Designing an antibody against Q10081

A protein surface that mixes charged side chains, nonpolar patches and exposed backbone poses a chemical problem: a binder must make up for the water it displaces from polar groups while fitting closely against the rest. Here that surface lay on the helices, loops and strands of the protein with UniProt accession Q10081, and the binder was an antibody Fv, numbered sequentially along each chain. All structures and outcomes were computed predictions, with no affinities measured.

Target sequence: MSNLEFVYKYFNSLDVKELYDIYLLRTNVFVVEQKCAYPEVDEIDLKCGHLMLRNANGKLVAYARLIPEQQQTVRIGRVVVDPDERKNGYGRKLMLQALETSKQEFSSSKTFVLSSQEYAQPLYRSVGFKKCSDAYLEDGIPHVEMRLEL

Starting design: VH: QVQLVQSGAEVKKPGSSVKVSCKASGYTFTDYYMHWVRQAPGQGLEWIGAIYPSDSYTAYNQKFKGRATITADKSTSTAYMELSSLRSEDTAVYYCARGYEDTAMVPFDYWGQGTLVTVSS VL: QIQLTQSPSSLSASVGDRVTITCSASQSISYMYWYQQKPGKAPKAWIYAASSLQSGVPSRFSGSGSGTDYTLTISSLQPEDFATYYCQQYSSYPLTFGGGTKVEIK

This is the structural model for those sequences.
């Protein structure tokens, strides 16, 4: 693997190129590839942390947002890997770093949650998440809530 | 070099069981799904199920529920698929295939050579 | 379960022809894959994510589509392209394949 760099910033610390890279990656995957016709950019982005994984060339290869919630909970969302960078294990690396960064940045956090598509559960299980709900629809696709307790 | 090497062909009687092995090399076995897919003579492809060896998570095609058991041995980097209560329509070539696990977009990028299982009386 | 219907089930074509194979899903899907299989061989990954070519796949192949309707196109058929092509969805378990399209020499 090339030398990898994680960058974590709260929204108001992002520069314009970082924001462009994040939205390019998110829209290309969730809107263009996955055909989700819902607003991809939302107001949560203004109030959360943004975790970026860049390769040695500075390319944004993976991203997640970290959303502090009530009851010492962090929601991890918008988990995405650049389509051309898949098969490098970046999804698991991203999730491990998301947990570590959340502990550092939200020091009272003890519960982590996310919404997973059916096929993606093993990724999240590999870093300690467990299914905690029945299936529900998000954009017409079955999802389950997954949770990790410290 | 990623390789998936399967056990040899088998001839079985109806009602018996078969266990096909798939030995992986050239990659970190526990980081990928192993899928099982079969192909009856002259027919298309049918997914049986999968295992994620790191935590033994399994998913099965409901068609095979109760008859198929997919396991993995991390120490030998080998996956297994056992099919019980064999019938003549289970005659097929059985393939293992590696599934890439990275959020989404997981093609079966490497396949074993196939194992012919013939079920006849 | 999501059913995939491939058309045609077989076709005959000459070297140099433009060939188009279709795959229709019984419901909208996010991930369509294509595999090439030659007689007596295991399938090979060919196209992933509807339009991305697997490493080593010639540029005369292309994939397109969204929602329920997907295509694989060969812009100028070559002798090594005579094979059976399968589509596959990876949006919902059980994972399912199309019935295959056999491309034969005319």
């Amino acid at each position: 693997m090339s030398n990898l760099e994680f960058v974590y910033k709260y929204f108001n610390s992002l520069d314009v190129k970082e924001l462009y890279d994040i939205y390019l990656l998110r829209t290309n995957v969730f809107v263009v590839e996955q055909k989700c016709a819902y607003p991809e950019v939302d107001e949560i982005d203004l109030k959360c942390g943004h975790l970026m994984l860049r390769n040695a060339n500075g390319k944004l290869v993976a991203y997640a947002r970290l959303i502090p919630e009530q009851q010492q909970t962090v929601r991890i969302g918008r988990v995405v890997v650049d389509p051309d960078e898949r098969k490098n294990g970046y999804g698991r690396k991203l999730m491990l770093q998301a947990l570590e960064t959340s502990k550092q940045e939200f020091s009272s956090s003890k519960t982590f949650v996310l919404s997973s598509q059916e096929y993606a559960q093993p990724l999240y299980r590999s870093v300690g998440f467990k299914k905690c709900s029945d299936a529900y629809l998000e954009d017409g696709i079955p999802h389950v809530e997954m949770r990790l307790e410290l | 070099q990623v390789q998936l090497v399967q056990s040899g062909a088998e001839v079985k009687k109806p009602g018996s069981s078969v266990k096909v092995s798939c030995k992986a090399s050239g990659y970190t076995f526990t980081d990928y799904y192993m899928h099982w897919v079969r192909q009856a003579p002259g027919q298309g492809l049918e997914w049986i199920g999968a295992i994620y060896p790191s935590d033994s998570y399994t998913a099965y095609n409901q068609k095979f529920k109760g008859r198929a058991t997919i396991t993995a041995d991390k120490s030998t980097s080998t996956a297994y698929m056992e099919l019980s209560s064999l019938r003549s329509e289970d005659t097929a070539v059985y393939y293992c295939a590696r599934g890439y696990e990275d959020t989404a977009m997981v093609p079966f990028d490497y396949w074993g050579q196939g194992t012919l299982v013939t079920v006849s009386s | 379960q999501i059913q995939l219907t491939q058309s045609p089930s077989s076709l005959s074509a000459s070297v140099g022809d433009r060939v188009t194979i279709t795959c229709s899903a019984s419901q909208s899907i996010s991930y369509m894959y294509w595999y090439q299989q030659k007689p007596g061989k295991a399938p090979k990954a060919w196209i992933y994510a509807a339009s991305s070519l697997q490493s080593g796949v010639p540029s005369r192949f292309s994939g397109s589509g969204s929602g329920t309707d997907y295509t694989l196109t060969i812009s100028s058929l070559q002798p090594e392209d005579f094979a059976t092509y399968y589509c596959q969805q990876y949006s919902s378990y059980p994972l399912t394949f199309g019935g295959g399209t056999k491309v034969e020499i005319k």

1. Heavy-chain p.Ala50Trp and p.Tyr52Asp changed CDR-H2. Neither old residue had assignable contacts, since the starting design lacked a reliable pose. Set against this incumbent, the variant was predicted to bind equally poorly. The added ring and acid yielded no settled interface, and both were discarded.

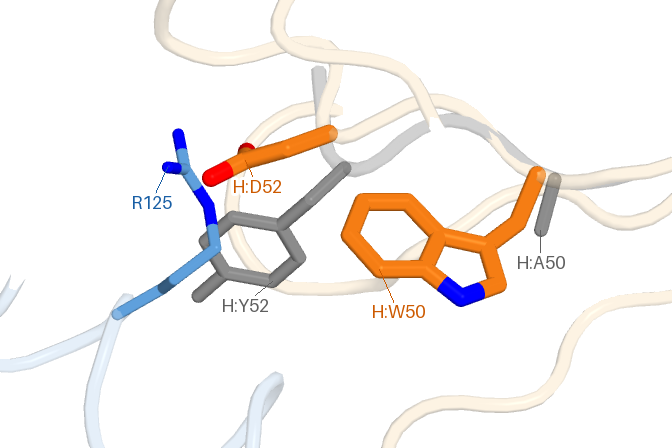
Heavy-chain p.Tyr52Asp and p.Ala50Trp with target Arg125, the old binder overlaid on the new pose, showing old side chains in gray, new ones in orange and target residues in blue. Here and below, any dashes link polar atoms that lie close in one sampled model; the text follows the consensus of the predictions, so the two can differ.

2. Heavy-chain p.Tyr33Trp, in CDR-H1, was paired with heavy-chain p.Tyr52Asp, again with no dependable prior contacts. The pair was likely an improvement and became the incumbent. The tryptophan lay against target Gln121, Pro122 and Arg125, while the aspartate formed a salt bridge with that arginine. The broad indole plausibly suited the proline ring and the arginine's hydrocarbon stem. The aspartate had not sufficed in trial 1, though neither change was tested alone.

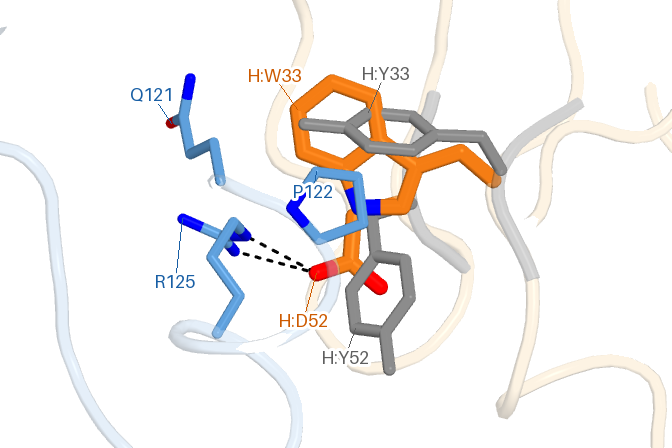
Heavy-chain p.Tyr33Trp and p.Tyr52Asp with target Gln121, Pro122 and Arg125, the old binder overlaid.

3. Heavy-chain p.Trp33Tyr replaced the indole resting on that helix, and heavy-chain p.Ala104Phe enlarged a CDR-H3 residue touching target Arg86. Of the two designs, the better predicted binder was the incumbent. The variant had no reliable pose, perhaps through lost indole packing or crowding by phenylalanine.

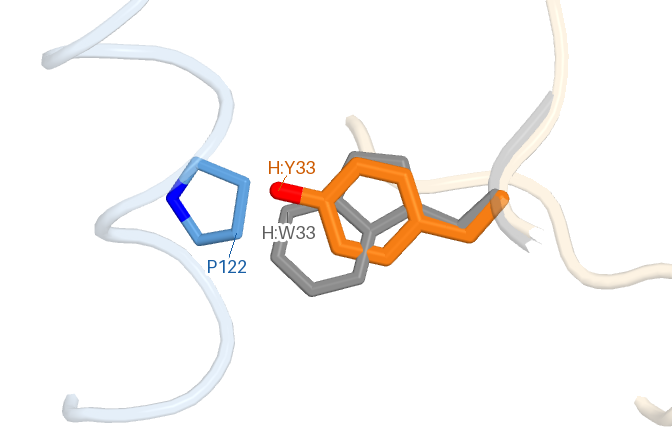
Heavy-chain p.Trp33Tyr with target Pro122, the old binder overlaid.

4. Heavy-chain p.Asp55Gln and p.Asp102Gln neutralized two acids. The first, in CDR-H2, had formed salt bridges with target Arg125 and Lys130; the second, in CDR-H3, had hydrogen-bonded to the backbone of target Gly91. Compared with the incumbent, the variant's modelled binding was inferior. It could not be placed confidently. Glutamine cannot form salt bridges, which offered a likely explanation, but the two effects were not separated.

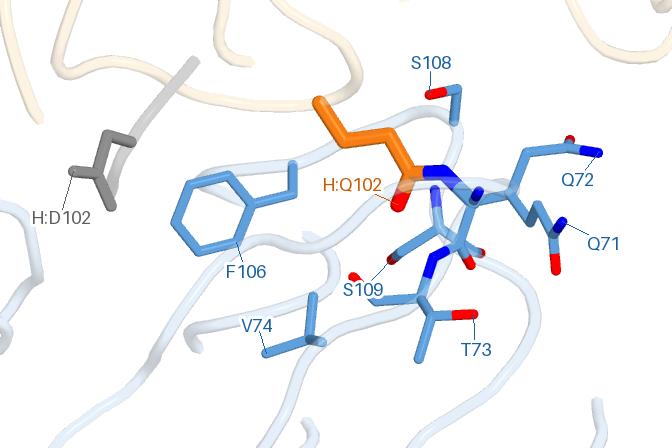
Heavy-chain p.Asp102Gln with target residues including Gln71, Val74 and Phe106, the old binder overlaid.

5. Heavy-chain p.Trp33Tyr accompanied p.Thr103Val and p.Met105Tyr in CDR-H3. The tryptophan had covered the helix around target Pro122, the threonine's backbone had hydrogen-bonded to target Tyr119, and the methionine had touched target Lys87. The combination was likely a setback. No trustworthy pose remained to show which change mattered.

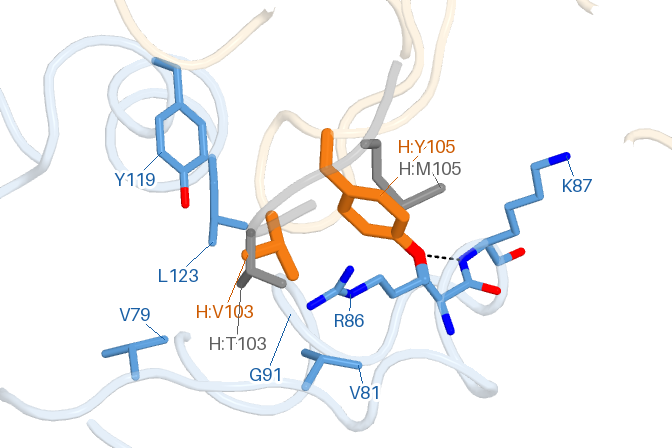
Heavy-chain p.Thr103Val and p.Met105Tyr with target residues including Arg86, Lys87 and Tyr119.

6. Heavy-chain p.Trp33Tyr, at the same helix contact, joined light-chain p.Ser28Gly and p.Ser30Gly in CDR-L1. The first serine had no steady partner; the second had touched target Gln34 and hydrogen-bonded to target Gln117. Between incumbent and variant, the prediction favored the incumbent. The pose became uncertain, possibly because of the smaller ring, a lost hydrogen bond or a more flexible loop.

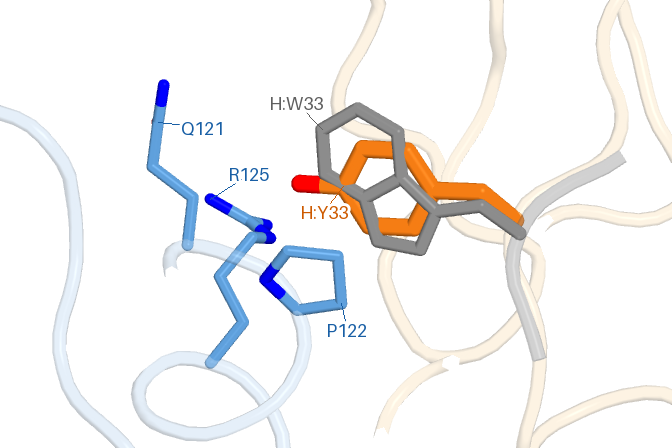
Heavy-chain p.Trp33Tyr with target Gln121, Pro122 and Arg125.

7. Heavy-chain p.Gly99Glu in CDR-H3 and light-chain p.Gln54Glu in CDR-L2 added two acids. The glycine had made no consistent contact, and the glutamine had grazed target Lys87. Against the incumbent, the variant's predicted binding was far superior, and both changes were kept. Heavy-chain Glu99 rested against target Pro122, and light-chain Glu54 formed a salt bridge with target Lys87. Added packing and charge pairing could each have contributed.

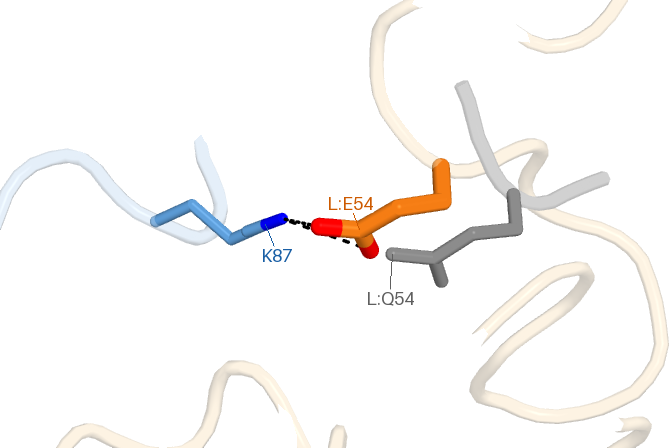
Light-chain p.Gln54Glu with target Lys87.

8. Heavy-chain p.Trp33Tyr and p.Ala104Tyr came with light-chain p.Ser91Thr in CDR-L3. On the target, the tryptophan had covered Pro122 and Arg125, the alanine had brushed Arg86, and the serine had skimmed Gln117, Glu118 and Pro142. The set was likely a large setback. With no dependable pose, contacts could not apportion the loss.

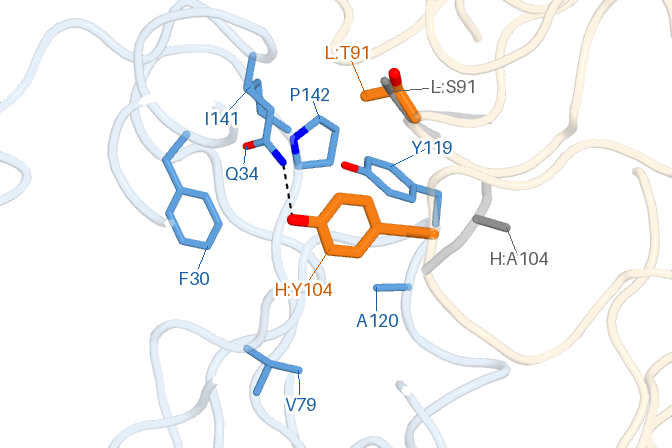
Heavy-chain p.Ala104Tyr and light-chain p.Ser91Thr with target residues including Val79, Tyr119 and Pro142, the old binder overlaid.

9. Heavy-chain p.Trp33Tyr and p.Glu99Gly reverted two residues touching target Pro122, while light-chain p.Ala49Gly trimmed a CDR-L2 residue grazing target Arg86. The better predicted binder was, by far, the incumbent. The variant found no convincing placement, perhaps because both reversions withdrew packing from the same proline.

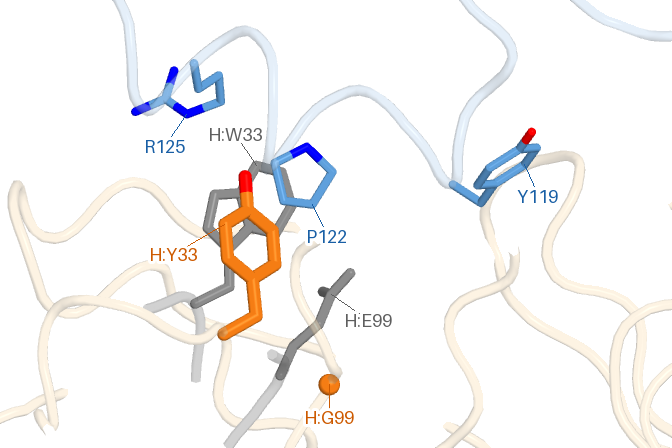
Heavy-chain p.Trp33Tyr and p.Glu99Gly with target Tyr119, Pro122 and Arg125.

10. Heavy-chain p.Tyr100Trp and p.Ala104Tyr, both in CDR-H3, joined light-chain p.Ala49Gly. The old tyrosine had lightly touched target Lys87 and Gly89, and both alanines had brushed target Arg86. In computed binding, the variant was indistinguishable from the incumbent, which stayed. The tryptophan pressed more closely on the same partners, the new tyrosine skimmed target Val79, Val80, Val81 and Tyr119, and the glycine grazed target Glu33. The extra aromatic surface apparently brought no net benefit.

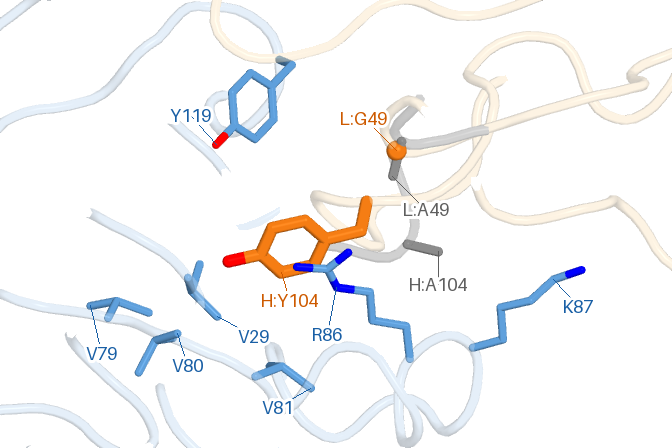
Heavy-chain p.Ala104Tyr and light-chain p.Ala49Gly with target residues including Val79, Val81, Arg86 and Tyr119.

11. Heavy-chain p.Glu101Tyr altered a CDR-H3 contact with target Pro122, and light-chain p.Tyr48Trp altered a framework contact with target Lys87. The pair was likely a slight improvement and was carried forward. The new tyrosine spanned target Pro122, Leu123 and Ser126, and the tryptophan lay against target Arg86. Heavy-chain Thr103 also gained a hydrogen bond to the backbone of target Val81. Broader helix coverage may have helped, although neither change was isolated.

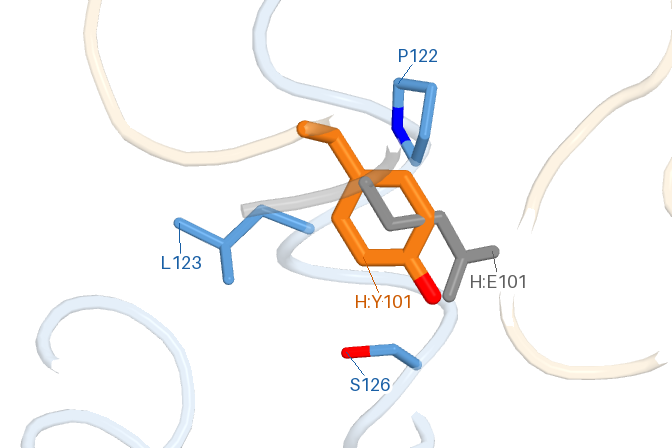
Heavy-chain p.Glu101Tyr with target Pro122, Leu123 and Ser126.

12. Heavy-chain p.Ala104Tyr was paired with light-chain p.Ser91Thr. The alanine had grazed target Glu33, Arg86 and Tyr119, and the serine target Gln117, Glu118 and Pro142. Of the two designs, the incumbent was expected to bind better. The tyrosine met target Arg86 and hydrogen-bonded to the backbone of target Lys87, while the threonine brushed target Glu118, Ile141 and Pro142. Heavy-chain Tyr100 and Thr103 gained contacts, but heavy-chain Met105 lost its packing against target Arg86 and Lys87, and light-chain Ser30 its hydrogen bond to target Gln117. Those losses perhaps outweighed the gains.

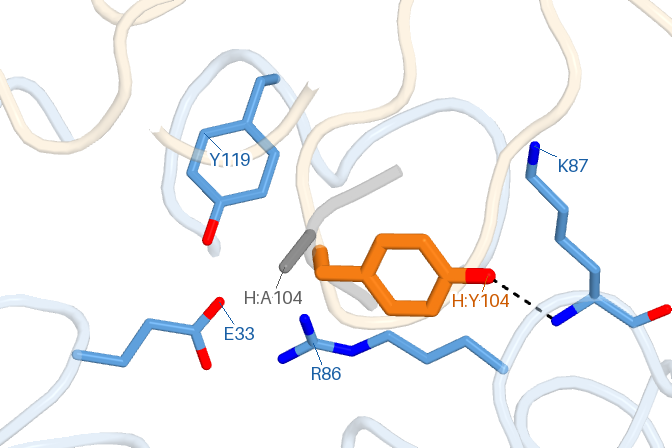
Heavy-chain p.Ala104Tyr with target Glu33, Arg86, Lys87 and Tyr119.

13. Light-chain p.Ser91His alone replaced the serine skimming target Gln117, Glu118 and Pro142. Set against the incumbent, the variant showed inferior predicted binding. Histidine settled against target Ile141 and Pro142. Despite some new heavy-chain contacts, heavy-chain Asp102 and Thr103 lost their respective hydrogen bonds to target Gly91 and Val81, and heavy-chain Met105 lost its packing against target Arg86. The larger side chain probably shifted the fit across the interface.

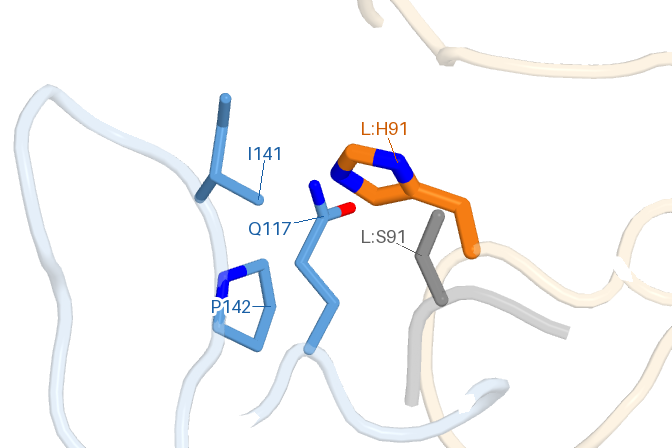
Light-chain p.Ser91His with target Gln117, Ile141 and Pro142.

14. Heavy-chain p.Ala104Tyr accompanied light-chain p.Ser52Glu in CDR-L2. The alanine had brushed target Glu33, Arg86 and Tyr119; the serine had no steady partner. The pair was likely a wash, and the incumbent remained. Tyrosine repeated its trial 12 contacts, while the glutamate sat near the like charge of target Glu33. CDR-H3 traded packing partners and lost its hydrogen bonds to target Gly91 and Val81, so gains and penalties may have cancelled.

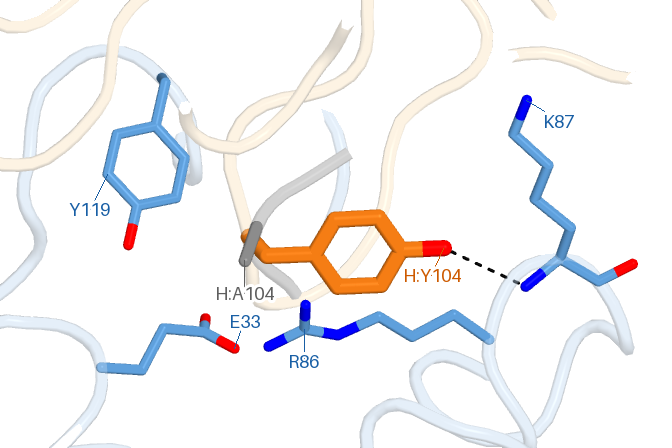
Heavy-chain p.Ala104Tyr with target Glu33, Arg86, Lys87 and Tyr119.

The best design overall came from trial 11. It carried heavy-chain p.Tyr33Trp, p.Tyr52Asp, p.Gly99Glu and p.Glu101Tyr, with light-chain p.Tyr48Trp and p.Gln54Glu. It was predicted to bind far better than the start, although confidence in its interface was only moderate.

Final design: VH: QVQLVQSGAEVKKPGSSVKVSCKASGYTFTDYWMHWVRQAPGQGLEWIGAIDPSDSYTAYNQKFKGRATITADKSTSTAYMELSSLRSEDTAVYYCAREYYDTAMVPFDYWGQGTLVTVSS VL: QIQLTQSPSSLSASVGDRVTITCSASQSISYMYWYQQKPGKAPKAWIWAASSLESGVPSRFSGSGSGTDYTLTISSLQPEDFATYYCQQYSSYPLTFGGGTKVEIK

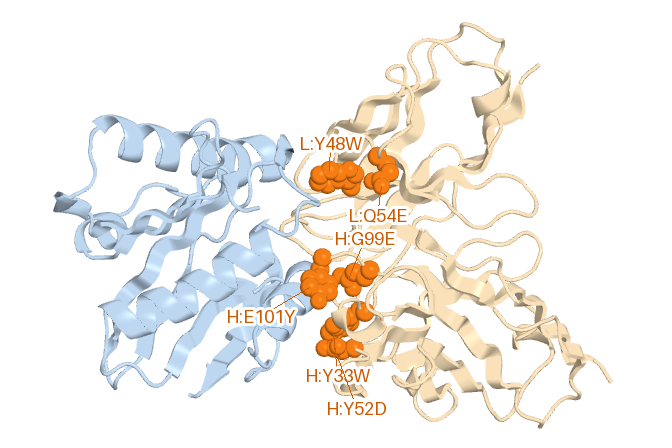
The final complex, with the target pale blue, the binder pale orange and side chains differing from the start as orange spheres.

The predictions favored acids facing the target's basic residues: heavy-chain Asp52 and Asp55 at target Arg125, the latter also reaching target Lys130, and light-chain Glu54 at target Lys87. They favored designs with broad aromatics, heavy-chain Trp33 and Tyr101, around target Pro122, and with light-chain Trp48 against target Arg86. Polar heavy-chain Asp102 and Thr103 engaged the target's backbone, and flexible heavy-chain Met105 covered its basic loop. Light-chain Ser30, Tyr31 and Tyr90 added packing and hydrogen bonds around target Gln34, Gln117 and Tyr119.

The predictions disfavored neutralizing heavy-chain Asp55 and Asp102 together, and enlarging light-chain Ser91. Every variant that returned heavy-chain Trp33 to tyrosine also fared worse, though always alongside other changes. No variant with an aromatic in place of heavy-chain Ala104 improved predicted binding, even when the ring found new contacts.